The starting design was an 86-residue helical minibinder set against an Ecp2 effector protein domain-containing protein from Pleosporales. All structures and binding effects here were computed rather than measured, and they may be mistaken.

Target sequence: MYLFTFTAILASAVTTASAAGCYSETGPGWGDLRQAANNAADAVCNGDSGGVAGNFDGNSKYACRNLGETMKAEFWVTGTGSLSDQDCKFGLKEEINGCGWGGENTHGSFYYRSDPNDGQC

Starting binder sequence: SERRALVDRYARQFREEVAAGLEELLQRRGVSPEKLERFRRKSAELEAYFERLKEYAEQFTLAMIEMMARNAFHQIGKLAKRLLAQ

A model of the two together, with the target as the first chain:
Amino acid sequence: MYLFTFTAILASAVTTASAAGCYSETGPGWGDLRQAANNAADAVCNGDSGGVAGNFDGNSKYACRNLGETMKAEFWVTGTGSLSDQDCKFGLKEEINGCGWGGENTHGSFYYRSDPNDGQC
Amino acid sequence: SERRALVDRYARQFREEVAAGLEELLQRRGVSPEKLERFRRKSAELEAYFERLKEYAEQFTLAMIEMMARNAFHQIGKLAKRLLAQ
């Protein structure tokens, strides 16, 4: 078995080579609702309750949370393997706190998207 | 490779169908030259995104590639919608 630092190289290369990152201002940004978005990530990262954490077999999981009457946060997590609630929260929050208009990127073995959008779930 | 071929297919779909269709819509609706230039800049940015995705495609699963491609379609659509609303 070829067990060298391949995973670390892949994670680093995927992070460095990721075609994604922060979205430019194509739609709404988090604005004053960034803390509400962080709270929403906490709420959706609950693998035991059908959230976007837990077990993956190469699929995507999706969740949506209203941030108020005019904005929603949409979350996706994609990958293979078992994702803890803590790692899920970290990955989604990196795209909330690091990106003013949302973003997508790899963190560990999973791909995350946190996207603010107008409207309601 | 299968992954690079998939990225190429999504990149062509983006350029020839999604972005081209939205640009035609913006032109028919008579958006200002400044708005049309903003759309073209974002479209070019997303074409470069597909080039990077192709370069590193073997490091992603097919599902990740599909999601990344669909995200690009969503972002350019979101911009077009905003430009039409102004």
């Amino acid at each position: 078995m070829y067990l060298f630092t391949f995973t670390a190289i892949l994670a680093s290369a995927v992070t460095t080579a990721s075609a994604a990152g922060c979205y430019s201002e194509t739609g709404p940004g988090w604005g004053d609702l960034r803390q509400a978005a962080n709270n929403a990530a906490d709420a959706v990262c609950n693998g035991d309750s059908g959230g976007v954490a837990g077990n993956f077999d190469g699929n995507s999981k999706y969740a949506c949370r209203n941030l108020g009457e005019t904005m929603k946060a949409e979350f996706w997590v994609t990958g293979t393997g078992s994702l803890s609630d803590q790692d899920c929260k970290f990955g989604l929050k990196e795209e909330i706190n690091g990106c003013g208009w949302g973003g997508e990127n790899t963190h560990g073995s999973f791909y995350y998207r946190s996207d603010p959008n107008d409207g309601q779930c | 490779s299968e992954r690079r071929a998939l990225v190429d297919r999504y990149a062509r779909q983006f350029r020839e169908e999604v972005a081209a269709g939205l640009e035609e819509l913006l032109q028919r609706r008579g958006v200002s030259p400044e708005k049309l230039e903003r759309f073209r800049r974002k479209s070019a940015e997303l074409e470069a995104y597909f080039e990077r995705l192709k370069e590193y495609a073997e490091q992603f699963t097919l599902a990740m590639i599909e999601m990344m491609a669909r995200n690009a379609f969503h972002q350019i659509g979101k911009l077009a919608k905003r430009l039409l609303a102004q």

The binder's third helix made most of the interface. Its Met64, Met67 and Met68 lay on a strand surface formed by target Trp76, Thr78 and Tyr111, while its Gln75, Lys78, Leu79 and Arg82 followed the target loop from Tyr23 to Gly27. Between these groups, binder Asn71 met target Glu104 and Arg113. From the second helix, Arg38 and Lys42 reached the same loop, and Tyr49 hydrogen-bonded to target Glu104. This design was the first incumbent.

The first mutant combined H74W and R82S in helix 3. His74 had grazed target Arg113, Asp115 and Asn117, and Arg82 had rested on target Gly27 and paired with Asp118. Following these changes, predicted binding was reduced. The mutant could not be placed reliably, and neither change could be blamed alone.

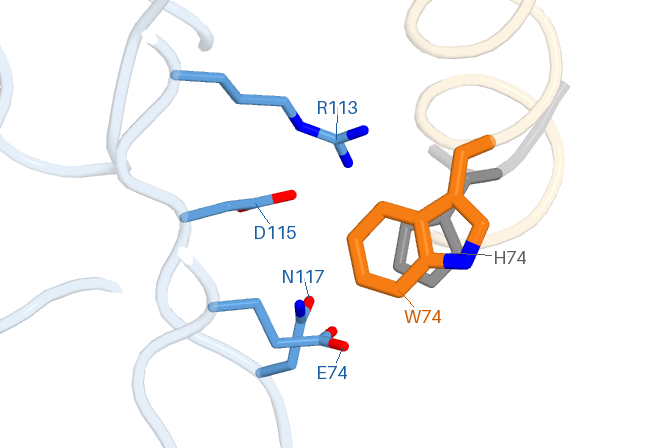
H74W near target Arg113, Asp115 and Asn117, with the old side chain gray, the new one orange and target residues blue. Throughout, dashed lines are the polar contacts of just the one model drawn; a bond that most other predictions lack is treated as absent in the text.

M68K replaced a helix 3 methionine that lay against target Tyr111. As a result, computed affinity decreased. No dependable pose emerged, so the contacts did not explain the loss in this background.

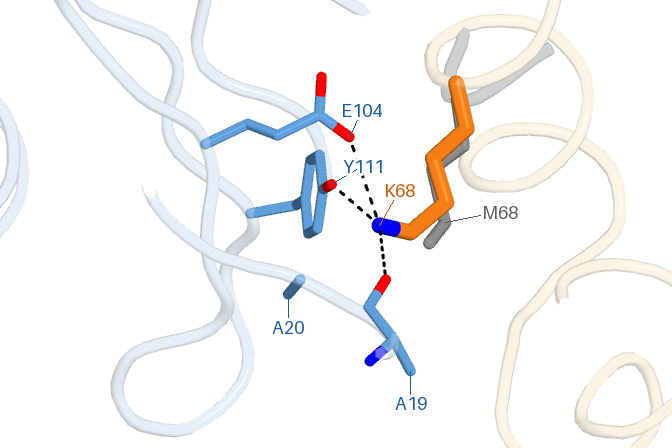
M68K with target Ala19, Ala20, Glu104 and Tyr111.

M68K was then paired with R70E, also in helix 3. Met68 had touched target Tyr111, whereas Arg70 had no lasting partner. Set against the incumbent, the mutant showed inferior predicted binding. Its placement was uncertain, and reversing the charge at position 70 had not rescued the lysine.

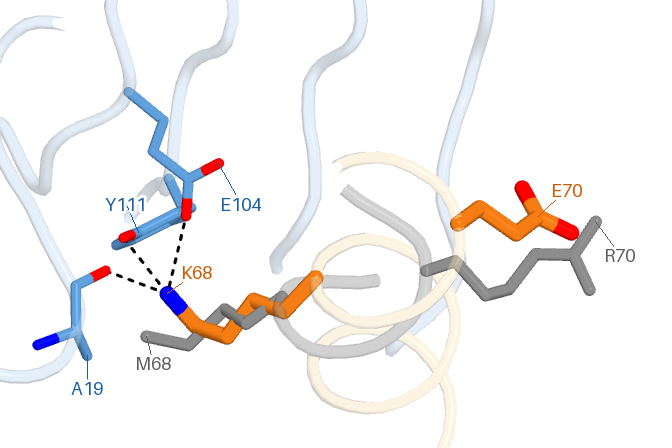
The M68K, R70E mutant with target Ala19, Glu104 and Tyr111.

N71K altered the middle of helix 3, where Asn71 nestled against target Glu104 and Arg113 and hydrogen-bonded to both. Against the incumbent, it lost heavily on predicted affinity. The pose was unresolved, but lysine may have been too long for the site, with its charge close to target Arg113.

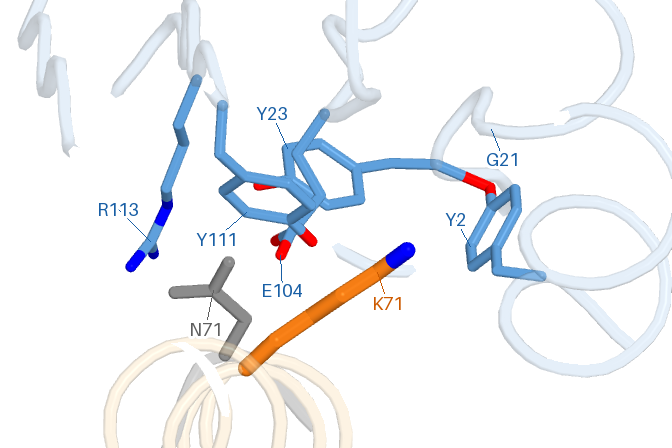
N71K among target Tyr23, Glu104, Tyr111 and Arg113.

L79V shortened a helix 3 leucine that leaned on target Thr26. The prediction was that this weakened binding. No trustworthy contacts were available, though the shorter valine might have covered the threonine less well, and it generally suits helices less than leucine does.

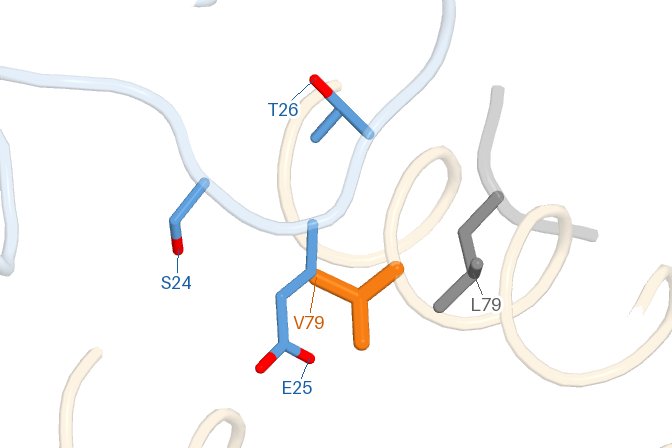
L79V beside target Ser24, Glu25 and Thr26.

H74R changed only the histidine that skimmed target Arg113, Asp115 and Asn117. As a result, modelled affinity was lost relative to the incumbent. The complex had no settled arrangement. Arginine, like the earlier tryptophan, was perhaps too large here.

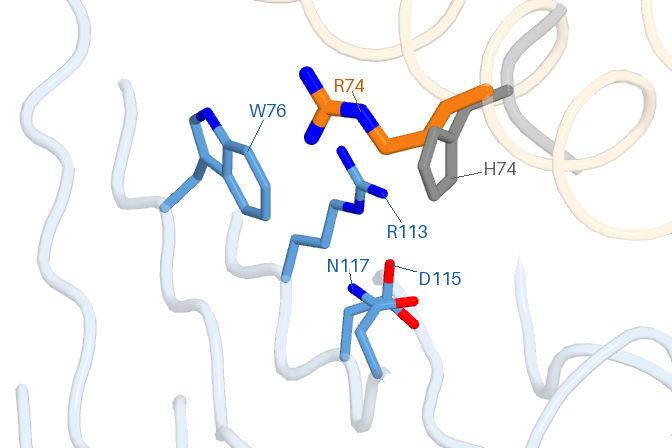
H74R with target Trp76, Arg113, Asp115 and Asn117.

N71Y put an aromatic ring in place of the asparagine bonded to target Glu104 and Arg113. Following the change, predicted binding was sharply reduced. There was no reliable pose, but similar results from residues as different as lysine and tyrosine suggested a shortage of room.

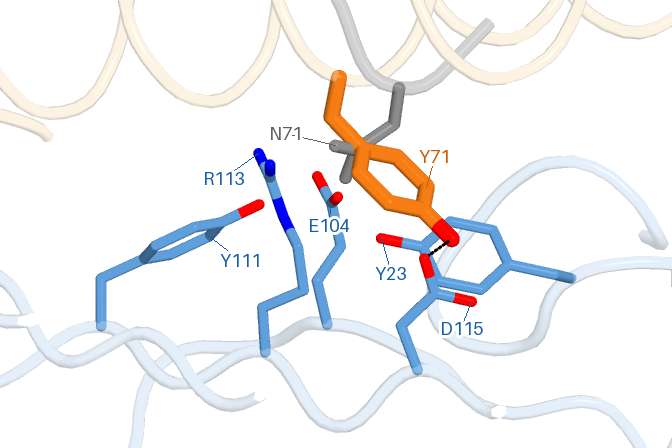
N71Y among target Tyr23, Glu104, Tyr111 and Arg113.

K78I replaced a helix 3 lysine that stretched over target Thr26 and Gly27, salt-bridged to Asp115 and hydrogen-bonded to Asn117. Computed affinity decreased steeply. Although the mutant's position was unclear, isoleucine could supply neither polar interaction, which probably mattered.

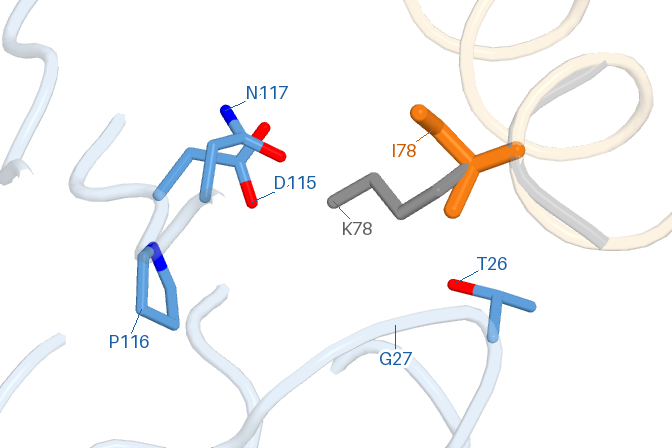
K78I, laid onto the earlier design's pose, with target Thr26, Gly27, Asp115 and Asn117.

K42I and Y56E came together in helix 2. Lys42 had hydrogen-bonded to target Ser24 and touched Thr26, while Tyr56 had no consistent contact. Set against the incumbent, this mutant had superior predicted binding, and both changes were carried forward. Ile42 only brushed the lysine's former partners, and Glu56 hydrogen-bonded to the backbone of target Ala19. Binder Glu45 and His74 gained hydrogen bonds to target Ser24 and Asn117, respectively, while binder Tyr49 left target Ala20. The binder may have settled differently, but the credit could not be divided between the changes.

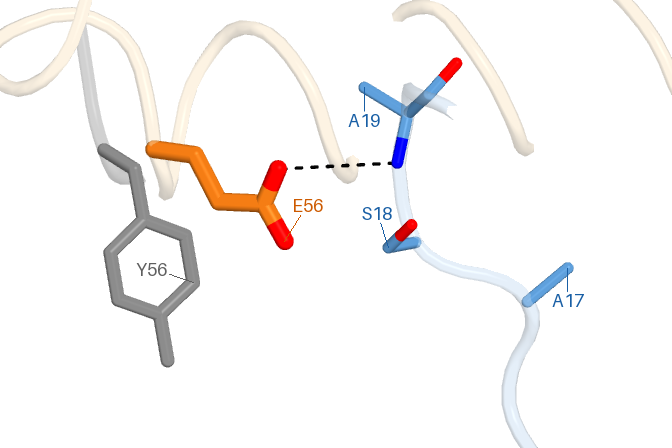
Y56E beside target Ala17, Ser18 and Ala19.

M68K was made on this new incumbent, again replacing the methionine against target Tyr111. The mutant won on predicted affinity and was kept. Lys68 retained the tyrosine contact, formed a salt bridge with target Glu104 and hydrogen-bonded to the backbone of target Ala19. Its hydrocarbon stem apparently stood in for methionine while its amine found polar partners. Since the same change had hurt the starting design, its value seemed to depend on one or both helix 2 changes.

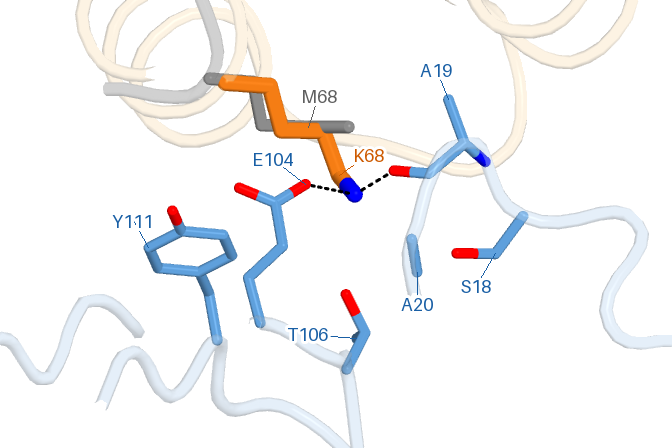
M68K with target Ala19, Glu104, Thr106 and Tyr111.

Y49D replaced the helix 2 tyrosine that now rested on target Ala19 and hydrogen-bonded to Glu104. The change was expected to weaken binding greatly. Asp49 held no stable contact, and binder Lys68 lost its bond to target Ala19. Aspartate probably lacked the reach, and its charge was ill suited to the glutamate that tyrosine had engaged.

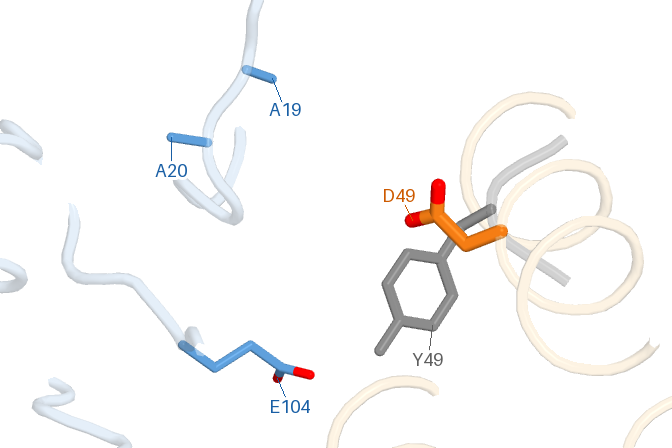
Y49D with target Ala19, Ala20 and Glu104.

R70D reversed the charge of a helix 3 arginine with no regular target partner. Predicted affinity was neither gained nor lost, and the incumbent stayed. Asp70 formed a salt bridge with target Arg113. That pairing may only have repaid the cost of shedding water or of placing aspartate in a helix.

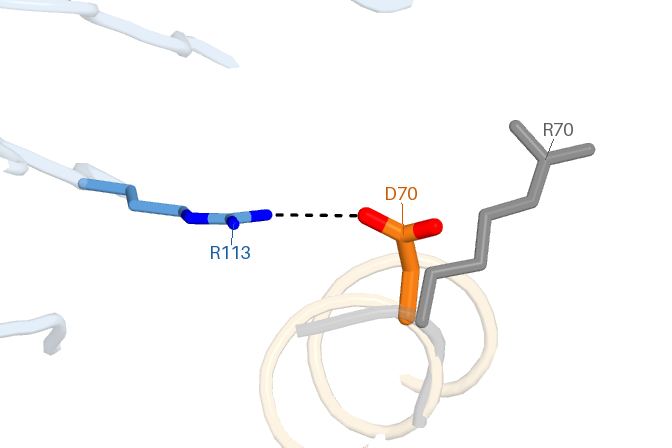
R70D with target Arg113.

E56D shortened the helix 2 glutamate, which by now only lightly touched target Ser18 and Ala19. Following the change, modelled binding was reduced. Asp56 made no persistent contact, and binder His74 lost its hydrogen bond to target Asn117. With charge conserved, reach or helix preference was the likelier cause.

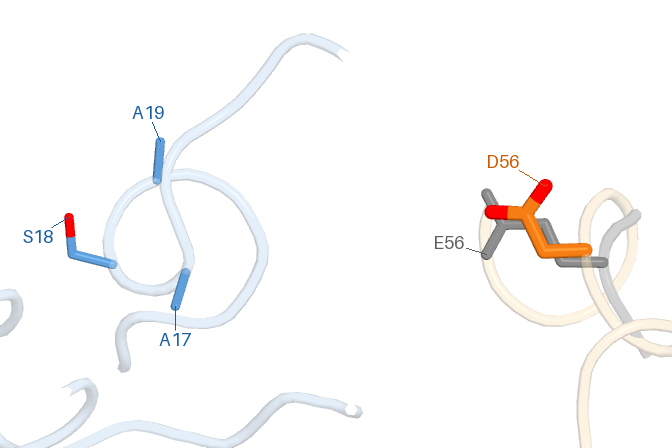
E56D beside target Ala17, Ser18 and Ala19.

M64Q changed a helix 3 methionine seated on target Thr78, Phe110 and Tyr111. As a result, computed affinity decreased markedly. Gln64 kept the threonine contact but left both aromatic residues, suggesting that a polar amide of similar length could not replace a hydrophobic side chain.

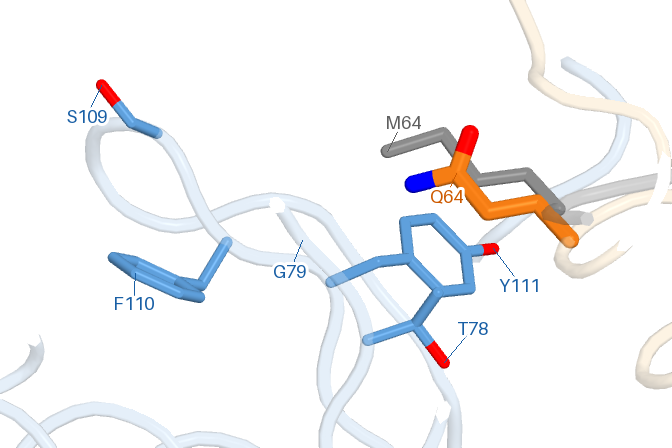
M64Q with target Thr78, Phe110 and Tyr111.

M64S put serine in place of that same methionine on target Thr78, Phe110 and Tyr111. Compared with the incumbent, its predicted binding was far inferior. Ser64 had no lasting hold on the target. Both substitutions pointed to a need for nonpolar bulk here.

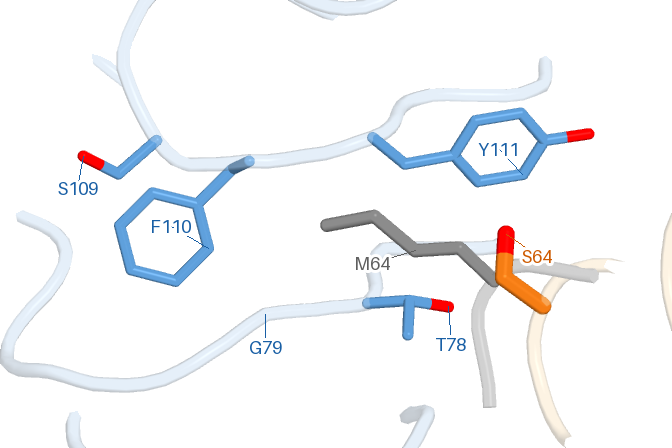
M64S with target Thr78, Phe110 and Tyr111.

R82W altered the end of helix 3, where Arg82 now contacted only target Gly27. The mutant won on predicted affinity and became the incumbent. Trp82 spread across target Glu25, Thr26, Gly27 and Pro28. Its broad ring probably covered the loop well enough to outweigh losses elsewhere, including binder Met64 parting from target Phe110 and binder Met67 from target Trp76.

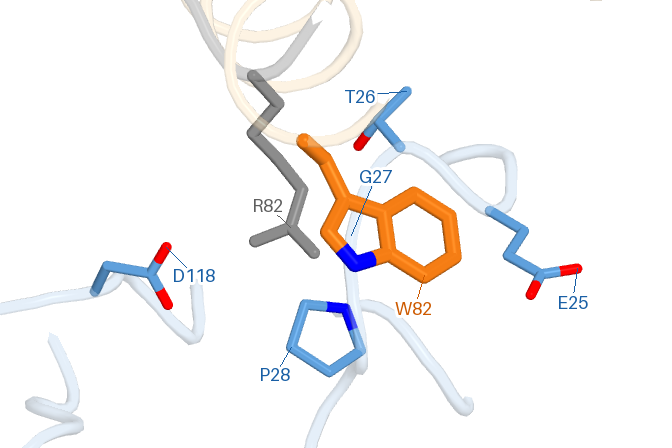
R82W along target Glu25, Thr26, Gly27 and Pro28.

N71A trimmed the asparagine, which at this stage hydrogen-bonded to target Glu104, Tyr111 and Arg113. The change was predicted to strengthen binding and was retained. Ala71 simply sat against target Arg113, while binder Met64 and Met67 regained target Phe110 and Trp76, respectively. A small, helix-favoring residue may have let the helix seat better despite the lost hydrogen bonds, consistent with the poor results for lysine and tyrosine.

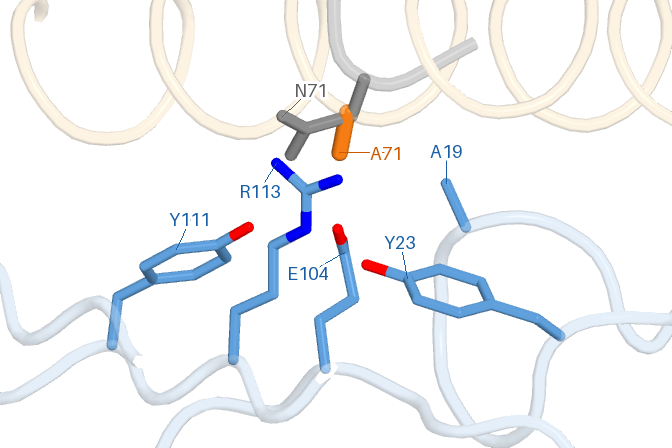
N71A among target Tyr23, Glu104, Tyr111 and Arg113.

M67L and Q75E came together in helix 3. Met67 had covered target Trp76, Thr78 and Tyr111, and Gln75 had touched target Tyr23 and hydrogen-bonded to Thr26. As a result of the pair, much predicted affinity was lost, and neither was kept. Leu67 missed target Trp76. Glu75 still touched the glutamine's partners but bonded to the backbone of target Ser24 instead, and binder Glu45 and Tyr49 lost their hydrogen bonds to target Ser24 and Glu104. Either reduced aromatic contact or the rearranged polar network could have been responsible.

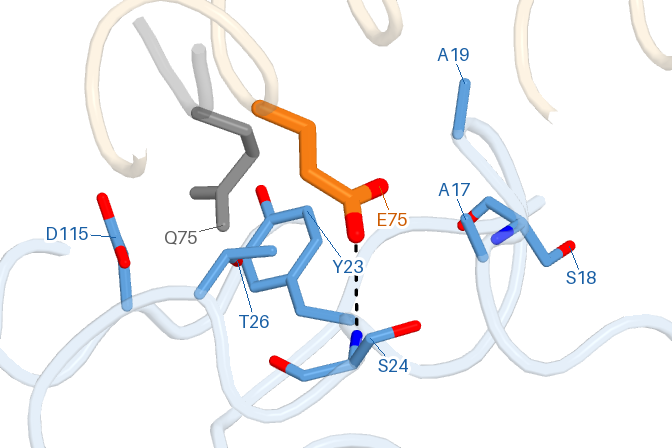
Q75E with target Tyr23, Ser24 and Thr26.

The best design overall carried K42I, Y56E, M68K, N71A and R82W. Its predicted binding was far better than the start's, and its interface was modelled with confidence.

Final binder sequence: SERRALVDRYARQFREEVAAGLEELLQRRGVSPEKLERFRRISAELEAYFERLKEEAEQFTLAMIEMKARAAFHQIGKLAKWLLAQ

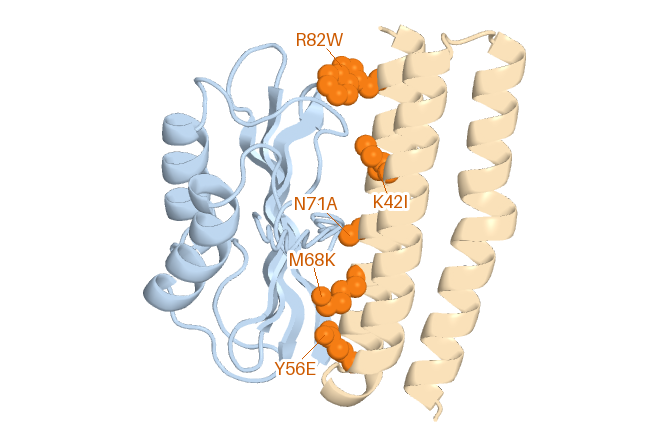
The final complex, with the target pale blue, the binder pale orange and side chains that differ from the start as orange spheres.

The predictions favored a binder whose third helix joined the target's strand surface to its neighboring loop. On the strands, that meant hydrophobic methionine at binder position 64 against target Phe110 and Tyr111 and, less certainly, at 67 against target Trp76. Binder position 71 did best with alanine, and 68 with a lysine reaching target Glu104, though only once Ile42 and Glu56 were present in helix 2. Along the loop, the favored binder residues were Lys78 bridging to target Asp115, Leu79 on target Thr26, and the wide ring of Trp82. Binder Tyr49 added support by reaching target Ala19 and Glu104.

Within the binder, the predictions argued against large residues at 71, polar ones at 64, arginine at 74, isoleucine at 78, shorter side chains at 49, 56 or 79, and M67L together with Q75E. An extra salt bridge from position 70 brought no computed benefit, so fit appeared to matter more than simply adding polar contacts.